The binder, a nanobody, covers a largely hydrophobic surface of bacterial translational initiation factor 1, made of a strand near the N-terminus, neighbouring strands and nearby loops. All structures and outcomes here are predictions, and none comes from an experiment.

Target: MEIFGGIVERGEVSQVHQDGYIISSLDRNGIITRPIKPVGTESYKAGDRVYYFIFNDGTGRIICGM

Starting nanobody: QVQLQESGGGLVQAGGSLRLSCAASGSISSFLAIDWDRQAPGKQRELVATILSSGKTNYADSVKGRFTISRDNAKNTVYLQMNSLKPEDTAVYYCNALKISSSRRVYQYWGQGTQVTVSS

Predicted starting complex, target first:
């Protein structure tokens, strides 16, 4: 059994990518994610603000729009 | 805290079907989402299907129309029905669950996986 932990953060969609969305953190200066997918079915565009998380291995998800 | 146990894997011929189960030690209605992921030898793990606490579902393009995720909250179990199986579906299948606490902490729990092998 494997458990990962992270924290929900505020972010802004910086780029729409074929493998998901690249998020620039609004809570931690200089953090930009790899492409991550929504948990739900919503679509986003550049400039949209979201709640998201990433784990220490760089994986993560968008939870919802702000 | 939360334990997930996959079952139902095995060897099946191409075109066949399997149903995987993911039994949880606690209430599955409390999770934000429960996913099935898979990992084939030499490949990165990929998201296959998601069921949200609302009951909404989402699928990878490679399995749309062939796989169905569902749940039984009374049994604390999530299922993956896999139809029209292809050799490229061969992988270890993992269930995982996402939970968000009231303090905005995110937890992801993983099962140990179940092997699916599709022969041509």
């Amino acid at each position: 059994m494997e458990i990962f932990g992270g924290i929900v953060e505020r972010g802004e969609v910086s780029q729409v990518h074929q493998d998901g969305y690249i998020i620039s953190s609004l809570d931690r200066n200089g953090i930009i994610t790899r492409p991550i997918k929504p948990v739900g079915t919503e679509s986003y565009k550049a400039g949209d603000r979201v709640y998201y998380f990433i784990f220490n291995d760089g994986t993560g998800r968008i939870i919802c729009g702000m | 805290q939360v334990q997930l146990q996959e079952s139902g894997g095995g060897l099946v011929q191409a075109g066949g079907s399997l149903r995987l189960s993911c039994a949880a030690s606690g209430s599955i209605s409390s999770f934000l989402a429960i996913d099935w992921d898979r990992q084939a030898p030499g490949k990165q793990r990929e998201l296959v299907a998601t069921i949200l606490s609302s009951g909404k579902t989402n699928y990878a393009d490679s399995v749309k129309g062939r796989f169905t995720i569902s749940r039984d909250n009374a049994k604390n179990t999530v299922y993956l029905q896999m139809n029209s199986l292809k050799p490229e579906d061969t992988a270890v299948y993992y269930c995982n669950a996402l939970k968000i606490s009231s303090s905005r902490r995110v937890y992801q729990y993983w099962g140990q996986g179940t092997q699916v092998t599709v022969s041509s």

Numbering is sequential along each chain, not by an antibody scheme, and residues are the binder's unless marked as the target's. The third binding loop, CDR3, pairs through backbone hydrogen bonds with target Phe4, Gly6 and Val8, while CDR1 and CDR2 lie near target Val39. Each round starts from the best design so far and is compared with it. Changes carry forward only where stated.

## Round 1

Q: Ala33 has no stable contact, Thr57 grazes target Thr41, and Arg104 pairs with target Val8. What does A33M+T57L+R104Y do?

A: It scores below the start. Met33 reaches target Val39 and Arg61, and Tyr104 keeps the pairing, but Leu57 makes no lasting contact and Leu32 loses target Val39. No single change can be blamed.

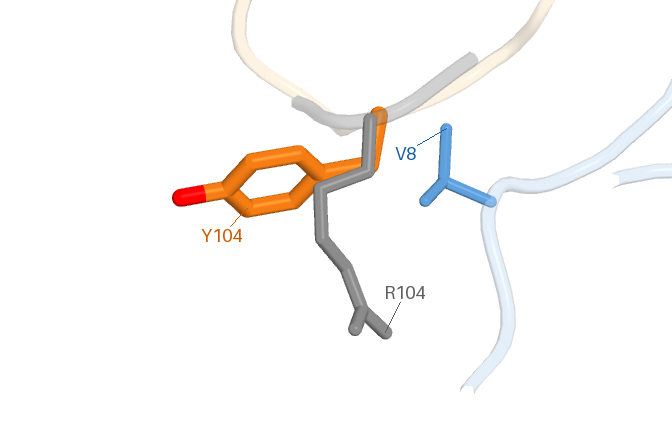
R104Y beside target Val8, with the old side chain gray, the new one orange and target residues blue. Throughout, dashed lines are the polar contacts of just the one model drawn; some don't hold up in repeat predictions, and the text doesn't count them.

## Round 2

Q: Ala33 is free, Asp35 forms a salt bridge with target Arg61, and Val106 rests on target Gly6, Phe53 and Phe55. How does A33K+D35W+V106T fare?

A: It scores far below the start, with no reliable placement. Losing the bridge, adding positive charge near an arginine and burying a hydroxyl could each contribute.

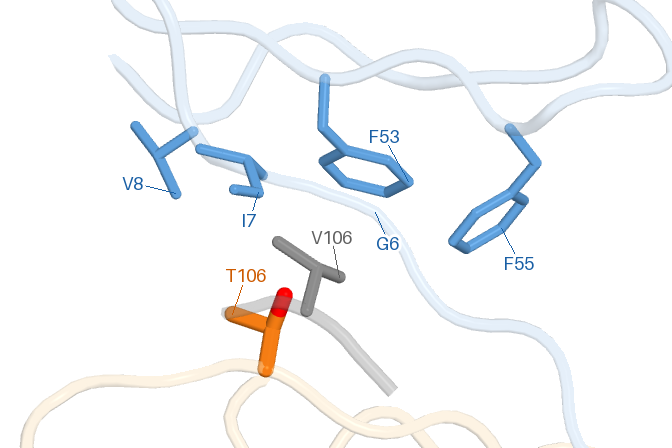
V106T laid onto the earlier design's pose, near target Gly6, Phe53 and Phe55.

## Round 3

Q: Ile100 in CDR3 touches target Val8 and Ile63. What follows from I100Y?

A: Binding is predicted to be weaker. Tyr100 keeps only target Ile63. Arg105 and Tyr107 gain strand contacts, but Val106 loses target Phe55, suggesting that the ring shifts the loop.

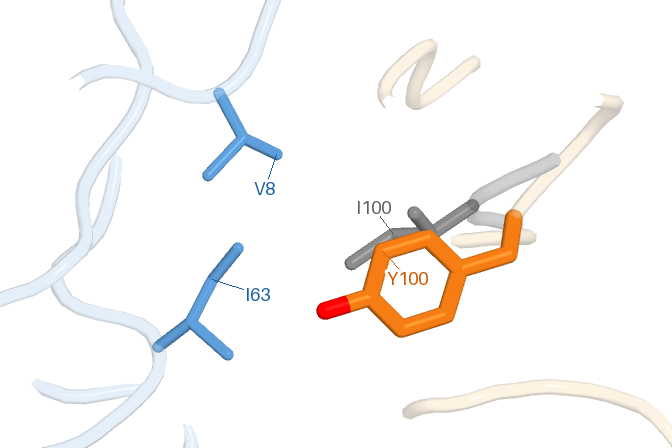
I100Y with target Val8 and Ile63.

## Round 4

Q: Arg105 only brushes target Gly6 and Ile7. Does R105N matter?

A: It is predicted to be harmless. Asn105 brushes the same residues, so the charge seems dispensable.

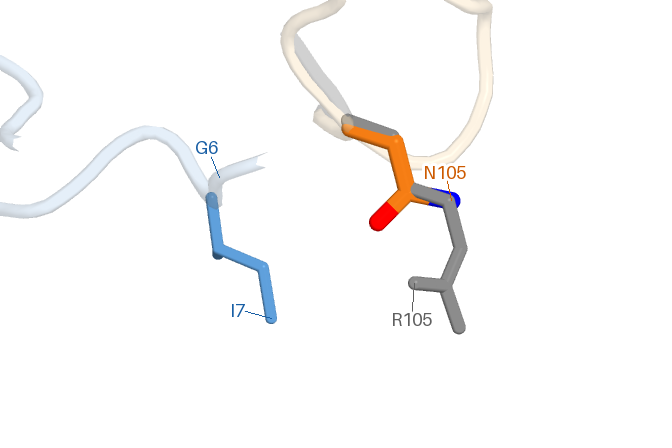
R105N with target Gly6 and Ile7.

## Round 5

Q: Arg104 pairs with target Val8, while Arg105 and Tyr107 skim the target strand. What about R104H+R105K+Y107E?

A: It scores below the start. Lys105 gains target Ile7, but His104 retains only its backbone bond, Glu107 has no stable partner, and Ile100 and Gln3 lose their packing. A looser CDR3 may be responsible.

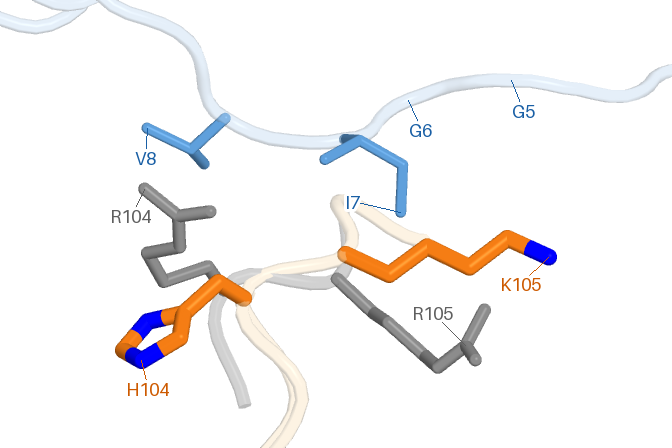
R104H+R105K with target Ile7 and Val8.

## Round 6

Q: Leu32 and Leu52 lie against target Val39, and Tyr107 grazes target Phe4. How does L32E+L52M+Y107L compare?

A: It scores about level. Met52 preserves the contacts with target Val39 and Gly40, and Leu107 stays peripheral. Glu32 disengages and Ile100 loses target Val8, apparently at little net cost.

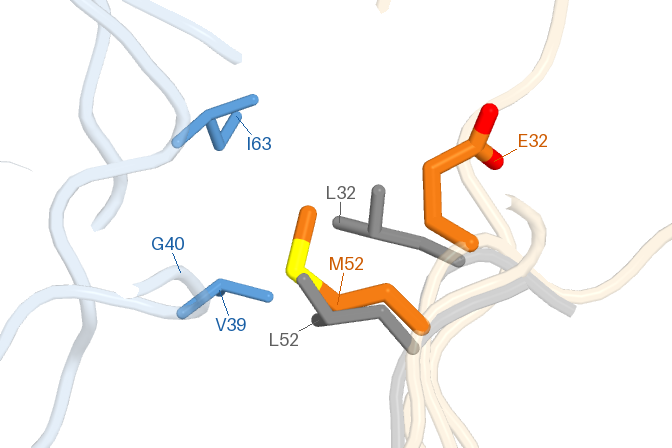
L32E+L52M with target Val39, Gly40 and Ile63.

## Round 7

Q: Leu98 touches target Phe53, Gln108 pairs with target Phe4, and Tyr109 covers target Ile3. What does L98V+Q108P+Y109N do?

A: It is predicted to be very harmful, leaving the binder's position uncertain. Proline lacks the amide hydrogen used in strand pairing, and the two smaller side chains may also give up packing.

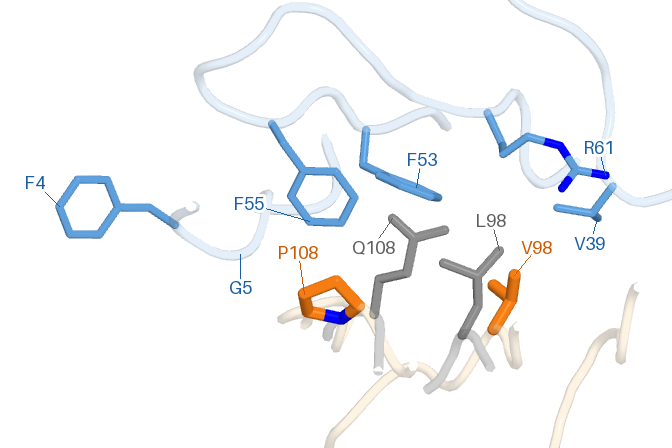
L98V+Q108P with target Phe4, Phe53 and Phe55.

## Round 8

Q: Val106 pairs with target Gly6 and sits against target Phe53 and Phe55. What happens with V106Q?

A: Predicted binding is much weaker, and no dependable complex emerges. A longer, polar side chain probably suits this aromatic patch poorly.

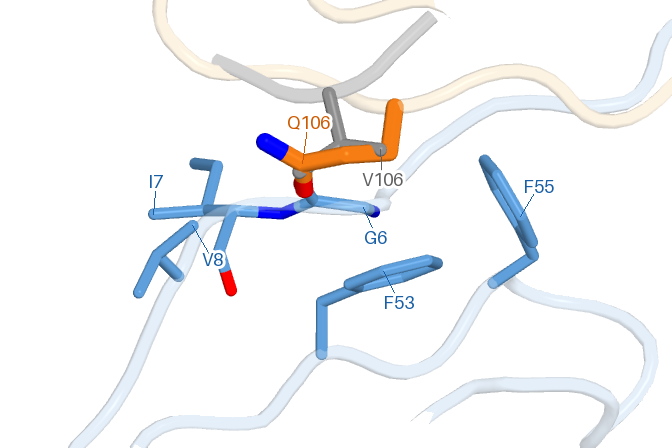
V106Q with target Gly6, Phe53 and Phe55.

## Round 9

Q: Leu52 in CDR2 rests on target Val39 and Gly40. How does L52Y fare?

A: It scores far below the start and cannot be placed reliably. A rigid ring may crowd a spot that accepts flexible methionine.

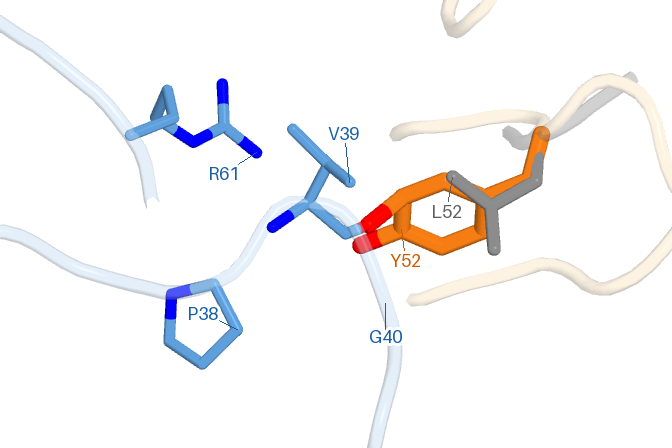
L52Y with target Val39 and Gly40.

## Round 10

Q: Asn58 contacts target Thr41, Leu98 meets target Phe53, and Arg105 skims the strand. What about N58A+L98I+R105K?

A: It is predicted to be harmful. Ile98 keeps target Phe53 and Val106 gains target Ile7, but Ala58 and Lys105 make only glancing contact. Shortening residue 58 is a plausible cost, though not isolated.

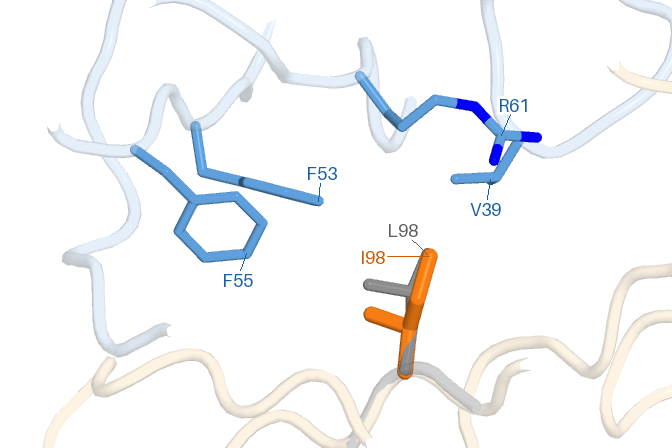
L98I with target Phe53 and Phe55.

## Round 11

Q: Tyr107 just reaches target Phe4. What does Y107I do?

A: The design scores about the same. Ile107 remains marginal and Arg105 gains target Ile7, so a ring seems unnecessary here.

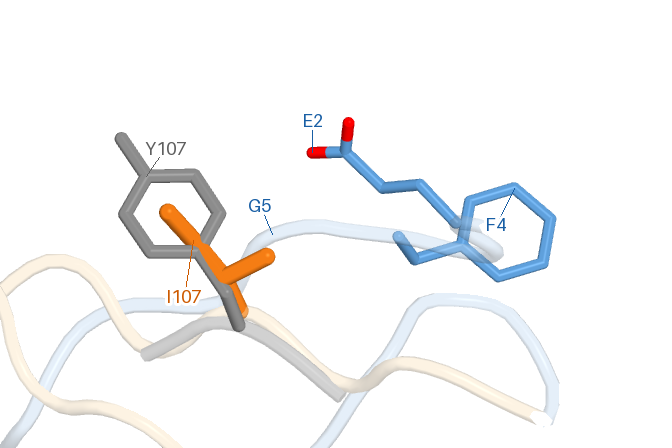
Y107I with target Glu2, Phe4 and Gly5.

## Round 12

Q: Leu98 and Val106 share target Phe53, and Tyr109 covers target Ile3. How does L98I+V106T+Y109F compare?

A: It scores below the start, with a structure too uncertain to show contacts. Threonine's hydroxyl may be unwelcome on the aromatic patch, echoing glutamine, although the other changes could contribute.

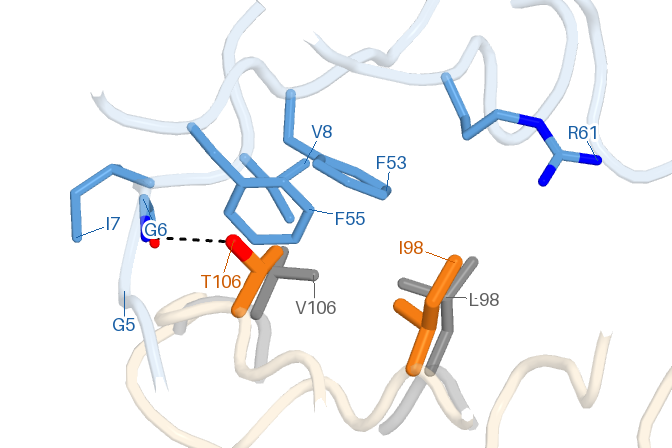
L98I+V106T with target Gly6, Phe53 and Phe55.

## Round 13

Q: Gln108 pairs with target Phe4 and leans on target Phe55. What follows from Q108Y?

A: It is predicted to bind far more weakly, without a clear placement. Tyrosine can make the same backbone bonds, so its bulk is the likelier problem.

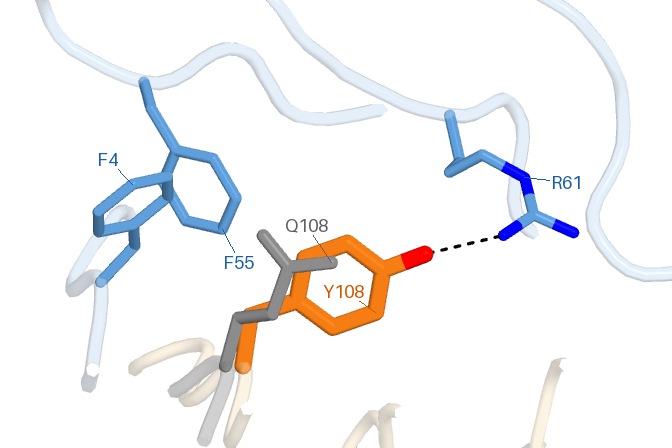
Q108Y with target Phe4, Phe55 and Arg61.

## Round 14

Q: Ala33 has no stable partner, Leu52 touches target Val39 and Gly40, and Leu98 meets target Phe53. What does A33F+L52Q+L98I do?

A: It scores above the start and becomes the best design so far, so all three changes carry forward. Phe33 spans target Val39, Phe53 and Arg61, Gln52 keeps target Val39, Ile98 adds target Phe55, and Val106 adds target Ile7. Leu32 loses target Val39 and Ile100 loses target Ile63. The ring plausibly fills vacant space, but the credit belongs to the set.

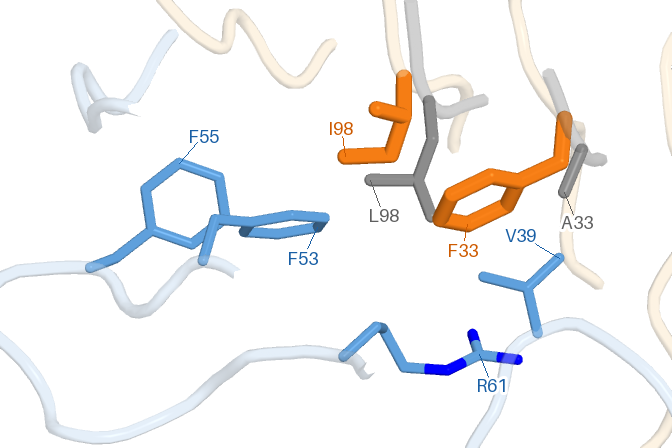
A33F+L98I with target Val39, Phe53, Phe55 and Arg61.

## Round 15

Q: Phe33 spans target Val39, Phe53 and Arg61, Arg104 pairs with target Val8, and Tyr107 now rests on target Ile3. What about F33L+R104S+Y107F?

A: It scores far below the best design so far. Ser104 keeps the pairing, but Leu33 reaches only target Val39, Phe107 loosens, Ile98 loses target Phe55, and Asn58 loses a hydrogen bond to target Gly40. Removing the ring at 33 may explain much of this.

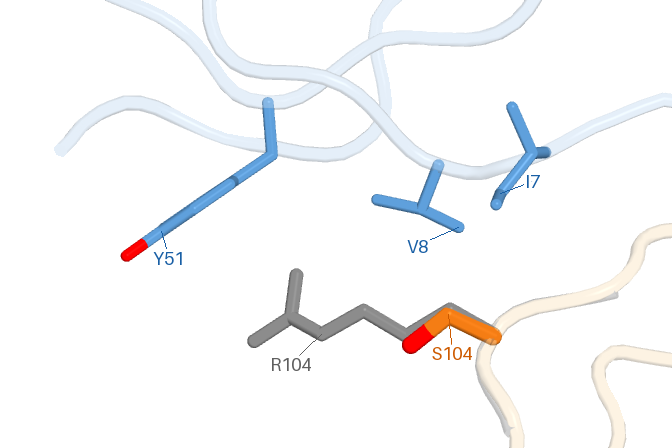
R104S with target Ile7, Val8 and Tyr51.

## Round 16

Q: Thr50 in CDR2 hydrogen-bonds to target Arg61, while Ile98 and Gln108 share target Phe55. How does T50W+I98K+Q108R fare?

A: It is predicted to be very harmful, and no trustworthy complex results. Extra bulk and positive charge probably conflict with a hydrophobic patch bordered by arginine.

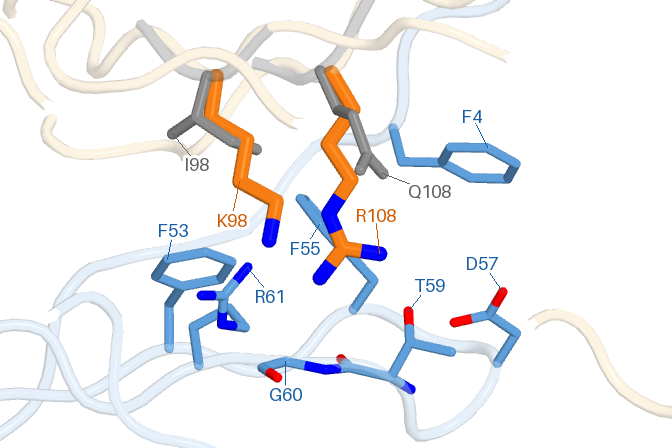
I98K+Q108R laid onto the earlier design's pose, near target Phe53, Phe55 and Arg61.

## Round 17

Q: Thr50 bonds to target Arg61. What happens with the similarly sized T50V?

A: Predicted binding is much weaker and the placement uncertain. Valine swaps a hydroxyl for a methyl, which points to the lost hydrogen bond.

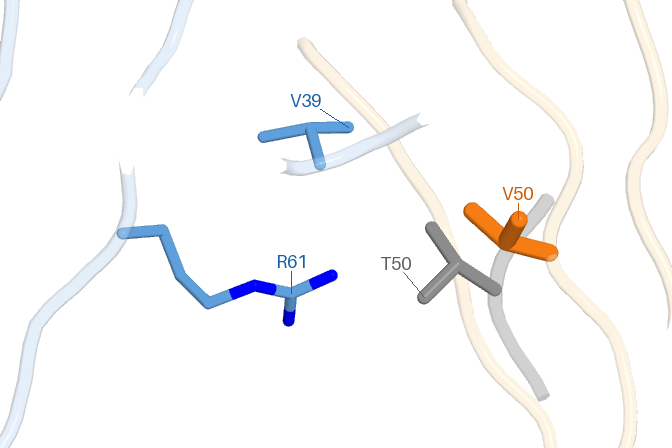
T50V with target Val39 and Arg61.

## Round 18

Q: Arg104 both pairs with and lies against target Val8. What does R104Y do alone?

A: It is predicted to be harmless. Tyr104 keeps both interactions, and framework Trp110 gains target Phe4. The backbone probably matters more here than the side chain.

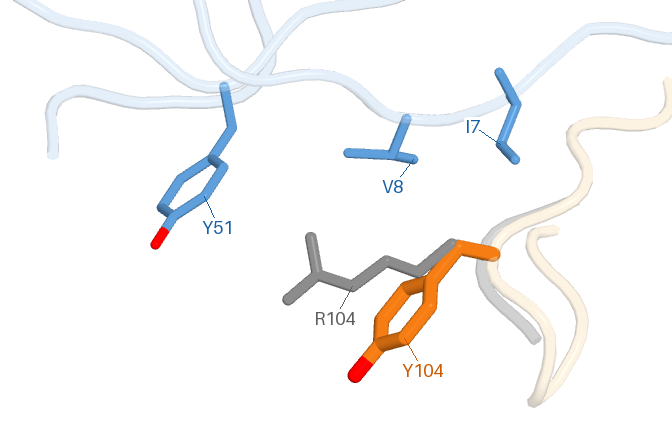
R104Y with target Ile7, Val8 and Tyr51.

## Round 19

Q: Leu32 in CDR1 now only grazes target Ile63. How does L32A compare?

A: It is predicted to bind more tightly and is kept. Ala32 has no stable contact, but framework Leu47 gains target Lys37 and Ile100 regains target Ile63, while Gln3 loses target Met1. Trimming may let the binder settle, though the contacts give no direct explanation.

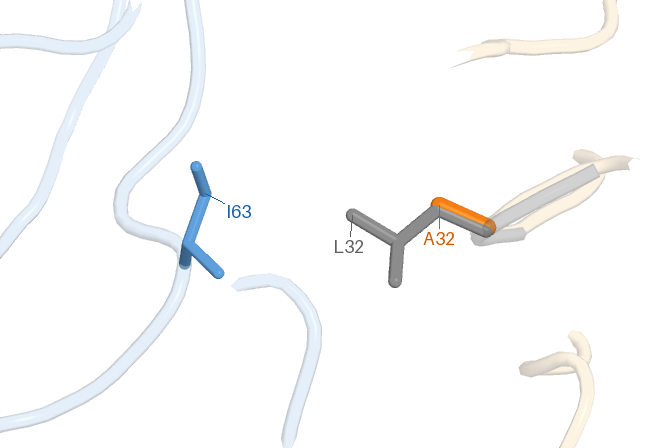
L32A with target Ile63.

## The resulting design

The best design overall carries L32A+A33F+L52Q+L98I. It scores far above the start, and its interface is predicted with confidence.

Final nanobody: QVQLQESGGGLVQAGGSLRLSCAASGSISSFAFIDWDRQAPGKQRELVATIQSSGKTNYADSVKGRFTISRDNAKNTVYLQMNSLKPEDTAVYYCNAIKISSSRRVYQYWGQGTQVTVSS

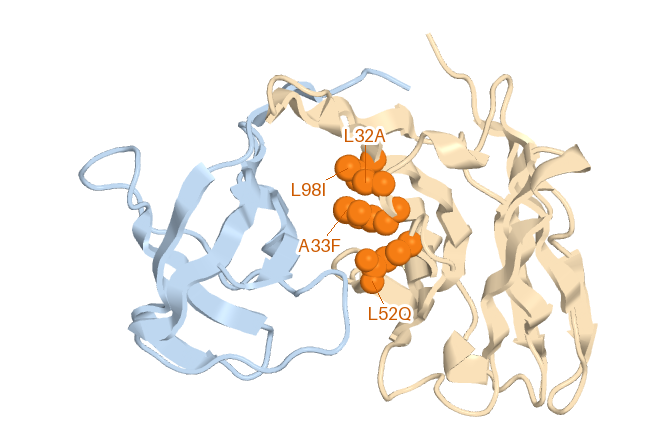
The whole final complex, with the target pale blue, the binder pale orange and side chains that differ from the start as orange spheres.

The predictions favor a CDR3 that pairs with the target through the backbone at 104, 106 and 108, with compact hydrophobic side chains alongside: Ile98 and Val106 on target Phe53 and Phe55, and Ile100 on target Val8 and Ile63. Around target Arg61 they favor a hydroxyl at 50 and, on evidence from combined changes only, an aromatic ring at 33 and an acid at 35. A small residue is preferred at 32, while 104, 105 and 107 tolerate some variety.

The same predictions argue against polar side chains at 106, tyrosine's bulk at 52, 100 or 108, and losing the hydrogen bond at 50. Less certainly, they disfavor proline in the paired strand and added positive charge near target Arg61.